# Nanobody mutations against a Snodgrassella phage tail terminator-like protein

Target, a phage tail terminator-like protein from Snodgrassella: MLFNHISNALEQRLAALPNAPPVYYDNQVPEIPPKGAFFIAKNLPKPTIIDTLDATEIYSGIFSINVYTPAGTGRAMAENYADALHGFFFNKRFNGLLTSTVSCSQGMTTATHYMVNVSIRYQTITE

Starting nanobody, numbered sequentially: QVQLQESGGGLVQAGGSLRLSCAASGQTFHLDDMGWFRQAPGKEREFVALIILIFGFTYYADSVQGRFTISRDNAETTVYLQMNSLKPEDTAVYYCAADPPFFYFHLEDGAYWGQGTQVTVSS

Predicted starting complex, target first:
Amino acid sequence: MLFNHISNALEQRLAALPNAPPVYYDNQVPEIPPKGAFFIAKNLPKPTIIDTLDATEIYSGIFSINVYTPAGTGRAMAENYADALHGFFFNKRFNGLLTSTVSCSQGMTTATHYMVNVSIRYQTITE
Amino acid sequence: QVQLQESGGGLVQAGGSLRLSCAASGQTFHLDDMGWFRQAPGKEREFVALIILIFGFTYYADSVQGRFTISRDNAETTVYLQMNSLKPEDTAVYYCAADPPFFYFHLEDGAYWGQGTQVTVSS
């Protein structure tokens, strides 16, 4: 399984989330933060693990999603997005991946946005 | 591969100020965030401040809001923590972090950490 395939599988699944706000990846992030809600998503691969019994490579990592919502909306909007992301990724199998656990950080407030991080642990699965 | 080096710690009287610095070196162009965490004896490491490098958004723990300011050098990957109105409860080892996977959920994974600098606030 190629690293580009892993990122594409994660991003394609996220793009299918119903009612998601605009999602930005890596170098696609605008220089000025959007005024409304948006996500910034990043794939954080871990070192490759080789199963010594059959020499199968296991790729794992964190799909990290920063959920930004306008500061005036309070935390409820961000928590609703975090809940939707949890339901959409918790213990799911798709395109050769298992997305297992989903964690949500405590929130942070800036002058313009509220933010939480949603971290999704993934690994490749052997078929 | 990123290395972080903190400086600026020391002993200060309550009500005083210190400025911590953290210089990042190595493959720093991939870094999204930098920030500060602290650990007092017998306690767990806790979040202090974070700056998102691309937007300049800053975040603070409630305990330091209004007293501490995180900033960065626009030309380099160096961040600063200006600590004003220091209290004895601010006494801790302060750690610089780069690309923490947001807050402390991933302190061991995906983040780079400095060795820490001691801040001691006497009454």

All structures and effects on binding described here were computed, not measured.

## Round 1: F102L and F103E

Combining F102L and F103E in the nanobody's CDR3 decreased predicted affinity. Neither the starting design nor the variant could be placed reliably on the target, so contacts offered no explanation. The starting design remained the incumbent, the best design so far.

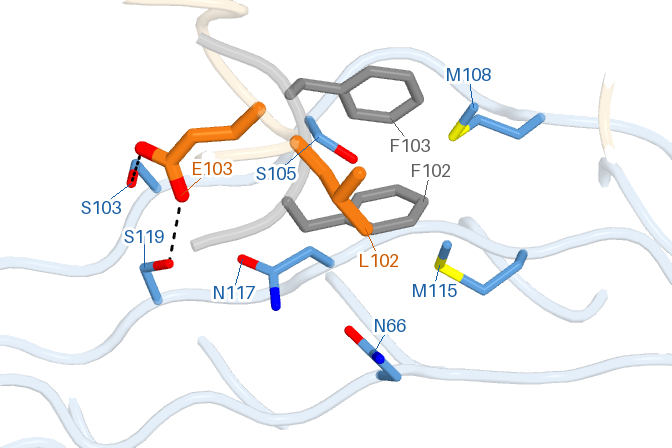
F102L and F103E with target residues including N66, M108, M115 and N117, with old side chains in gray, new ones in orange and target residues in blue. Dashes in these pictures mark polar contacts in a single prediction; the text counts only contacts that most of the models share.

## Round 2: F57E

F57E, in CDR2, lowered predicted affinity and was discarded. It exchanged an aromatic ring for a carboxylate, but the pose stayed too uncertain to interpret.

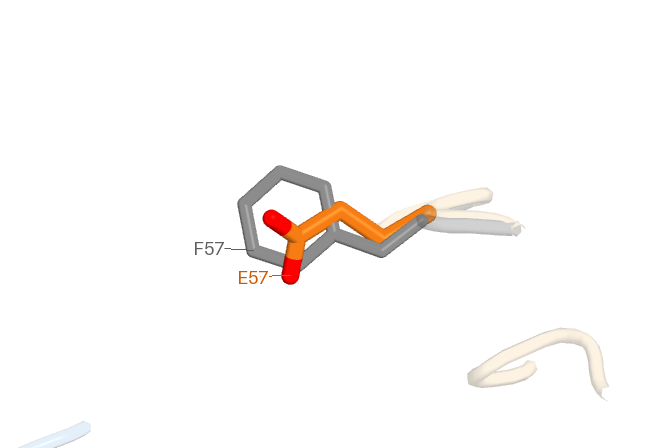
F57E, with the old binder laid onto the new pose and no target residue close enough to draw.

## Round 3: D32G

Predicted affinity was essentially unchanged by D32G in CDR1. Removing the acidic side chain left the pose unresolved, and D32 was retained.

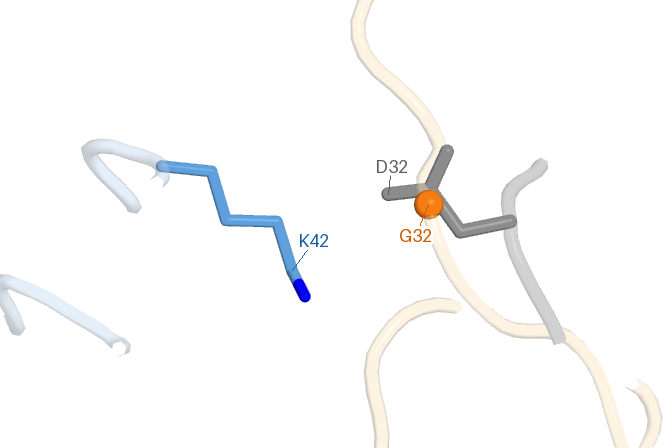
D32G with target K42.

## Round 4: P101G

With P101G in CDR3, predicted affinity increased, and the variant became the incumbent. A credible pose now emerged, in which G101 only grazed target strand residues L44 and S64. Replacing rigid proline with flexible glycine probably let the loop settle against the strands.

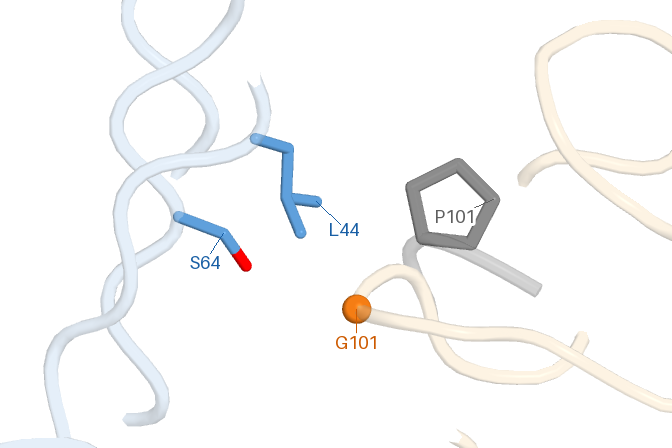
P101G with target L44 and S64.

## Round 5: F55W

F55W in CDR2 made no appreciable difference to predicted affinity. F55 had rested against a hydrophobic patch of target V29, I32, P33, F38 and I40. Tryptophan exchanged I32 for Y68 and added hydrogen bonds to the backbone of target P30 and E31. The patch appeared to accept either ring, and the incumbent stood.

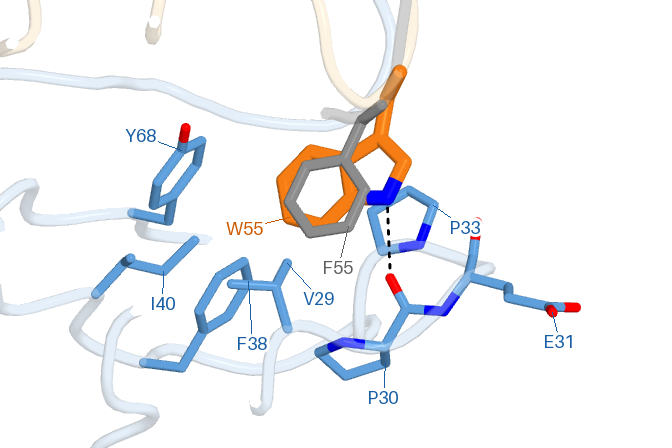
F55W with target V29, P30, E31, P33, F38, I40 and Y68.

## Round 6: F57R and T58V

The CDR2 pair F57R and T58V caused a large decrease in predicted affinity and was rejected. F57 had packed against target P33, Y68 and T110, whereas T58 had no persistent contact. The variant lacked a reliable pose. Loss of the aromatic ring was a plausible cause, although T58V could have contributed.

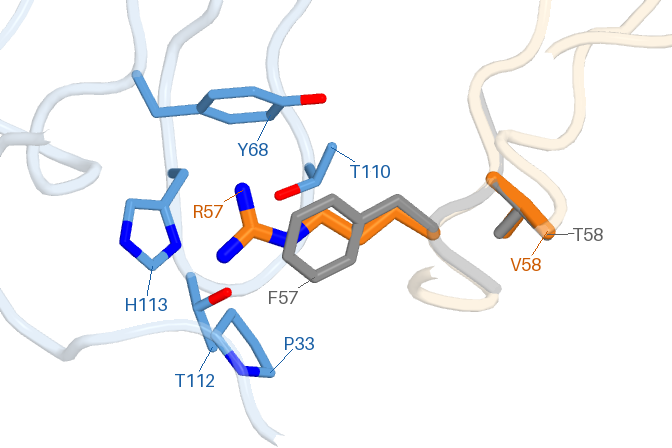
F57R and T58V with target P33, Y68, T110 and H113, the variant laid onto the earlier design's pose.

## Round 7: D33T and Y104Q

Predicted affinity increased when D33T in CDR1 was combined with Y104Q in CDR3, and both were carried forward. Neither position touched the target consistently before or after, so the contacts did not explain the gain, and neither mutation could be credited alone.

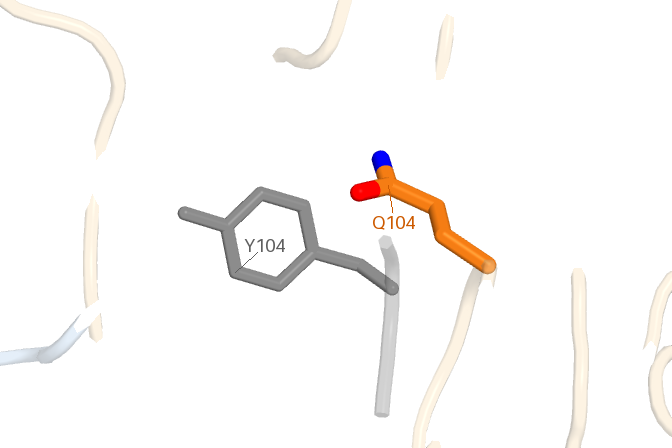
Y104Q, with the old binder laid onto the new pose and no target residue close enough to draw.

## Round 8: D32S and I54L

D32S in CDR1 and I54L in CDR2 together left predicted affinity about level. A hydrogen bond from D32 to target N66 gave way to one from S32 to target K42. Leucine covered target V29 and I40 as isoleucine had, while binder F55 traded target I40 for I32. These looked like equivalent exchanges, and neither mutation was kept.

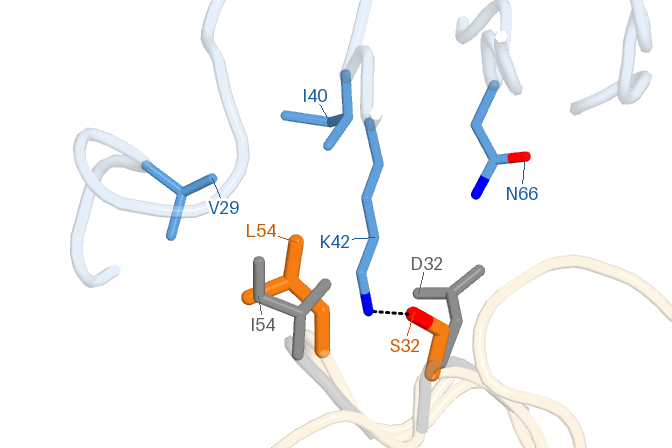
D32S and I54L with target V29, I40, K42 and N66.

## Round 9: F105L

No meaningful change in predicted affinity followed F105L in CDR3. Neither side chain engaged the target steadily, which probably explained the indifference. The incumbent kept F105.

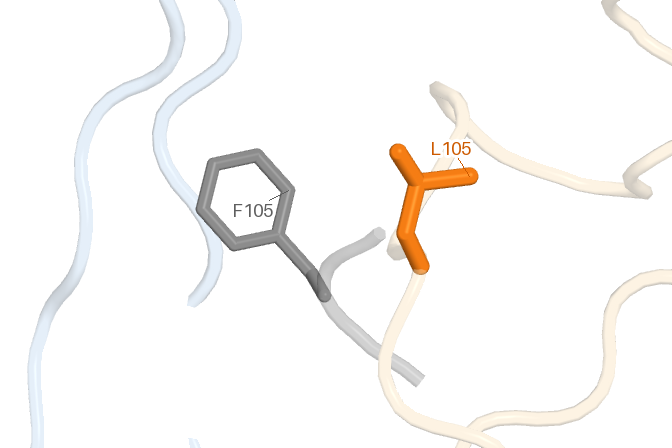
F105L, with the old binder laid onto the new pose and no target residue close enough to draw.

## Round 10: F102R

F102R in CDR3 increased predicted affinity and gave a new incumbent. F102 had lain against target S105, M108, M115 and N117. The pose shifted, and arginine instead ran along target L44, I62, S64 and N117 and hydrogen-bonded to S119. Its long aliphatic stem and polar tip appeared to suit this mixed surface. The shift also brought binder F57 against target H113 and let the G101 backbone hydrogen-bond to target S64 and N66, so the benefit may have been distributed.

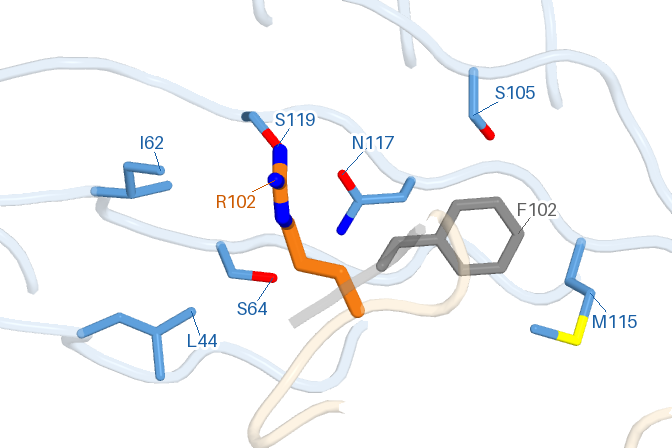
F102R with target L44, I62, S64, M115, N117 and S119.

## Round 11: F55W and Y59H

Pairing F55W with Y59H in CDR2 raised predicted affinity, and both entered the incumbent. W55 preserved the packing against target V29, P33, F38, I40 and Y68 and added a hydrogen bond to the P30 backbone. H59 stayed on target M108, as tyrosine had, and gained a hydrogen bond to the T109 backbone. Binder P100 also reached target L44.

Both new rings could thus anchor a target loop without giving up packing. F55W alone had been neutral in round 5, but in a different background, so the contributions could not be separated.

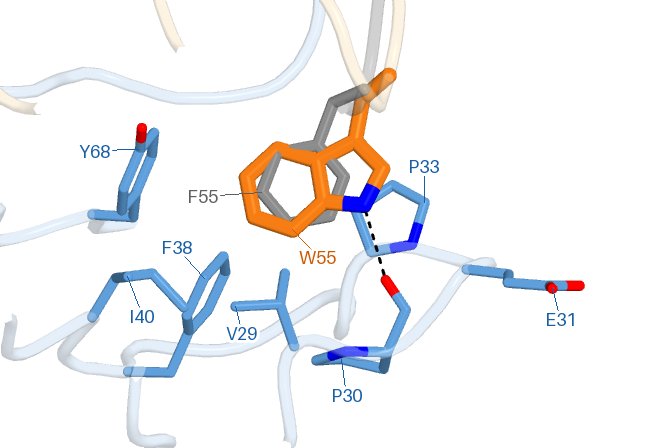
F55W with target V29, P30, P33, F38, I40 and Y68.

## Round 12: R102D

Predicted affinity decreased with R102D in CDR3. R102 had packed on target L44, I62 and N117 and bonded to S119, despite lying near the positive charge of target R121. Aspartate kept only L44. Elsewhere, binder H30 lost its backbone hydrogen bond to target K42, and binder L50 and F103 lost target M108 and V116, respectively. Reach apparently mattered more than relieving charge repulsion, and R102 stayed.

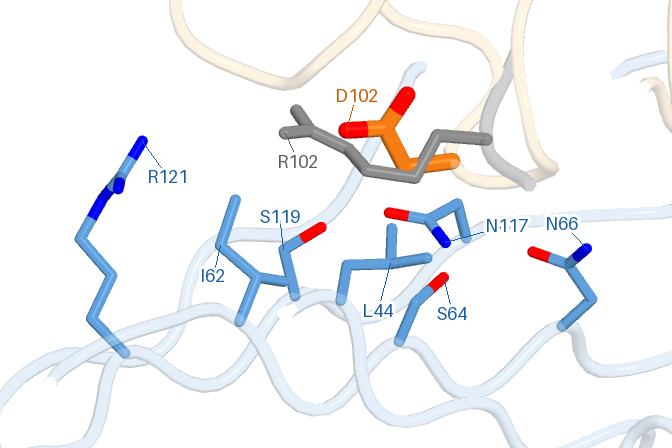
R102D with target L44, I62, N117, S119 and R121.

## Round 13: T58V and E108L

T58V in CDR2 with E108L in CDR3 sharply decreased predicted affinity, and both were dropped. Position 58 brushed target T109 and T110 with either side chain, while leucine gave up the marginal contact of E108 with target K46. Binder W55 gained packing on target P30, but R102 moved away from target I62, S119 and R121. The small local changes hardly explained the loss, which may have reflected indirect disturbance of CDR3.

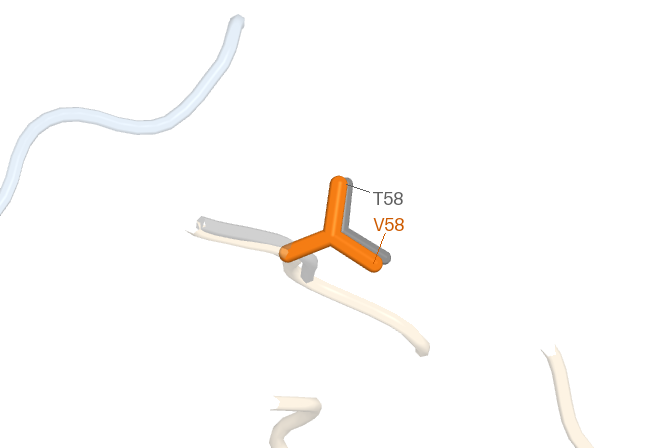
T58V, with no target residue close enough to draw.

## Round 14: F57E

Applied to the current incumbent, F57E in CDR2 produced a steep fall in predicted affinity. F57 had nestled among target P33, Y68, T110 and H113, and with glutamate no dependable pose remained. In agreement with rounds 2 and 6, the site seemed to favor an aromatic ring over a charged side chain. F57 was retained.

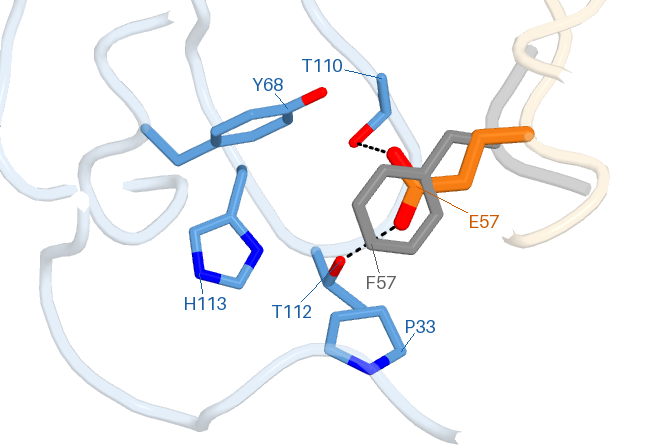
F57E with target P33, Y68, T110 and H113.

## Round 15: F103Y

F103Y in CDR3 greatly decreased predicted affinity and was not adopted. F103 had packed against target N66, M108, M115, V116 and N117. Tyrosine kept all but N66 and hydrogen-bonded to the backbone of V116 and N117. Binder I52 gained target Y68, while Q104 lost its packing on target N117. The contacts did not account for so large a drop, though the hydroxyl may have been costly to bury or too bulky for a snug site.

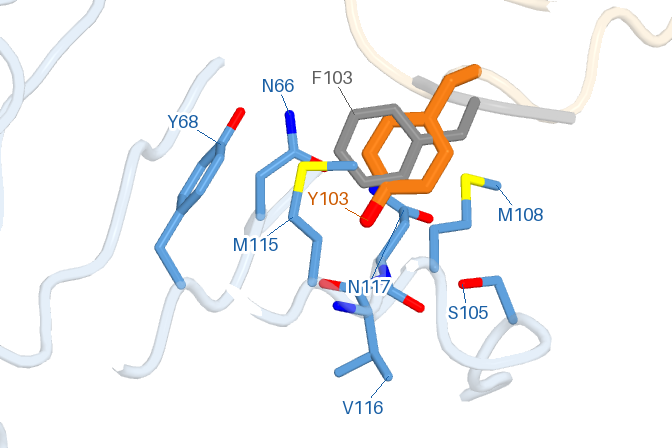
F103Y with target N66, M108, M115, V116 and N117.

## Round 16: F103N

Predicted affinity also fell markedly with F103N. The small amide abandoned the ring's packing and merely skimmed target M115, and binder Q104 again lost its packing on target N117. Together with round 15, this suggested that the site called for a side chain both large and nonpolar. The incumbent kept F103.

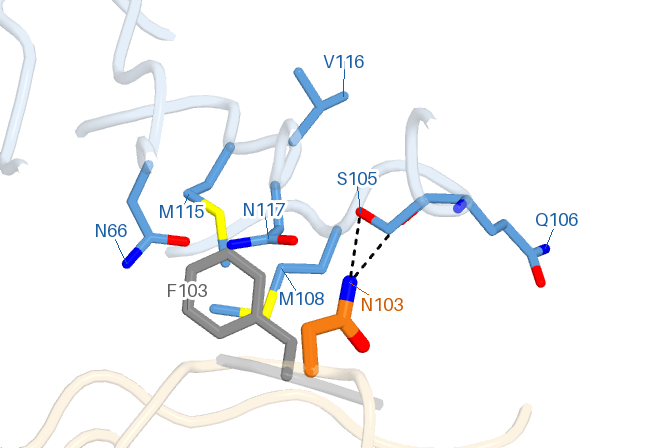
F103N with target N66, M108, M115, V116 and N117.

## Round 17: G101N and Q104L

A large decrease in predicted affinity accompanied G101N and Q104L in CDR3. G101 had bonded through its backbone to target N66, whereas asparagine packed on target L44 and bonded to S64. Q104, by now resting on target S105 and N117 and hydrogen-bonding to the latter, became a leucine with no lasting contact.

Binder F105 gained target Q106 and M108, but R102 left target N117 and R121, and binder D109 lost target I62. Added bulk at 101, loss of the amide at 104, or both may have reseated the loop. Neither mutation was kept.

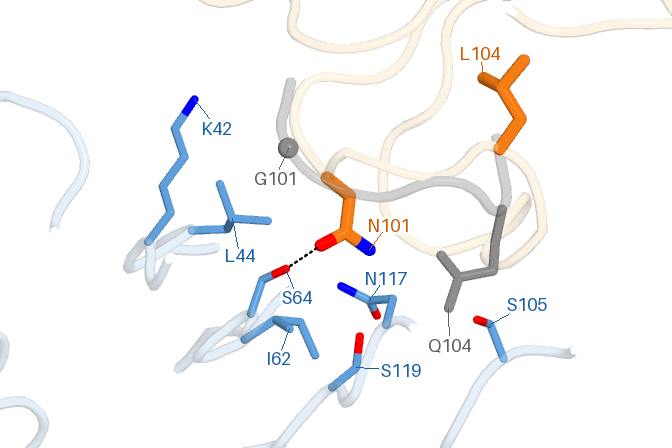
G101N and Q104L with target L44, S64, S105 and N117.

## Round 18: F57E and R102F

F57E in CDR2 combined with R102F in CDR3 strongly decreased predicted affinity, leaving the incumbent in place. The pair removed the ring packed among target P33, Y68, T110 and H113 and the arginine reaching target S119, and no reliable pose survived. F57E alone had done the same, so the effect of R102F could not be read here.

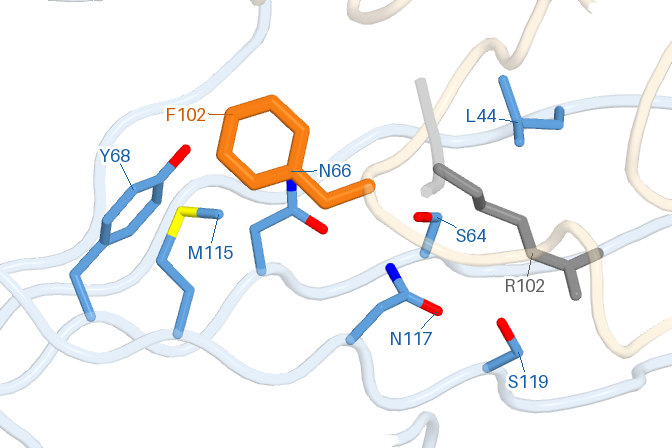
R102F with target L44, S64, M115, N117 and S119.

## Final design

The best design was the incumbent from round 11, carrying D33T, F55W, Y59H, P101G, F102R and Y104Q. Its predicted affinity was far higher than that of the starting nanobody, and its interface was modelled with confidence.

Final sequence: QVQLQESGGGLVQAGGSLRLSCAASGQTFHLDTMGWFRQAPGKEREFVALIILIWGFTHYADSVQGRFTISRDNAETTVYLQMNSLKPEDTAVYYCAADPGRFQFHLEDGAYWGQGTQVTVSS

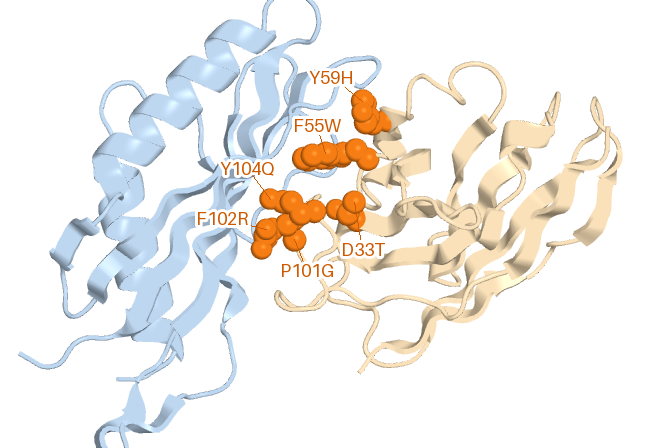
The final complex, with the target in pale blue, the binder in pale orange and side chains that differ from the start as orange spheres.

## What the predictions favored

In CDR2, the predictions favored aromatic packing. Phenylalanine at 57 sat among target P33, Y68, T110 and H113, and phenylalanine or tryptophan at 55 covered the patch around target V29, F38 and I40. W55 and H59, adopted together, also bonded to the backbone of target loops.

In CDR3, they favored glycine at 101, with its backbone against target N66, and a long, polar-tipped arginine at 102, spanning target L44 and I62 to S119. Phenylalanine was preferred at 103, against target M108, M115 and V116. Q104 supplied an amide for target N117, although its effect was never isolated. Binder D32 formed a salt bridge with target K42, and binder D109 with target K46 and R121, but their value in the final design went untested.

The changes to avoid were a charge at 57, a smaller polar residue or even an added hydroxyl at 103, and a short acid at 102. The pairs T58V with E108L and G101N with Q104L were also disfavored. Extra hydrogen bonds or better-matched charges did not by themselves ensure higher predicted affinity.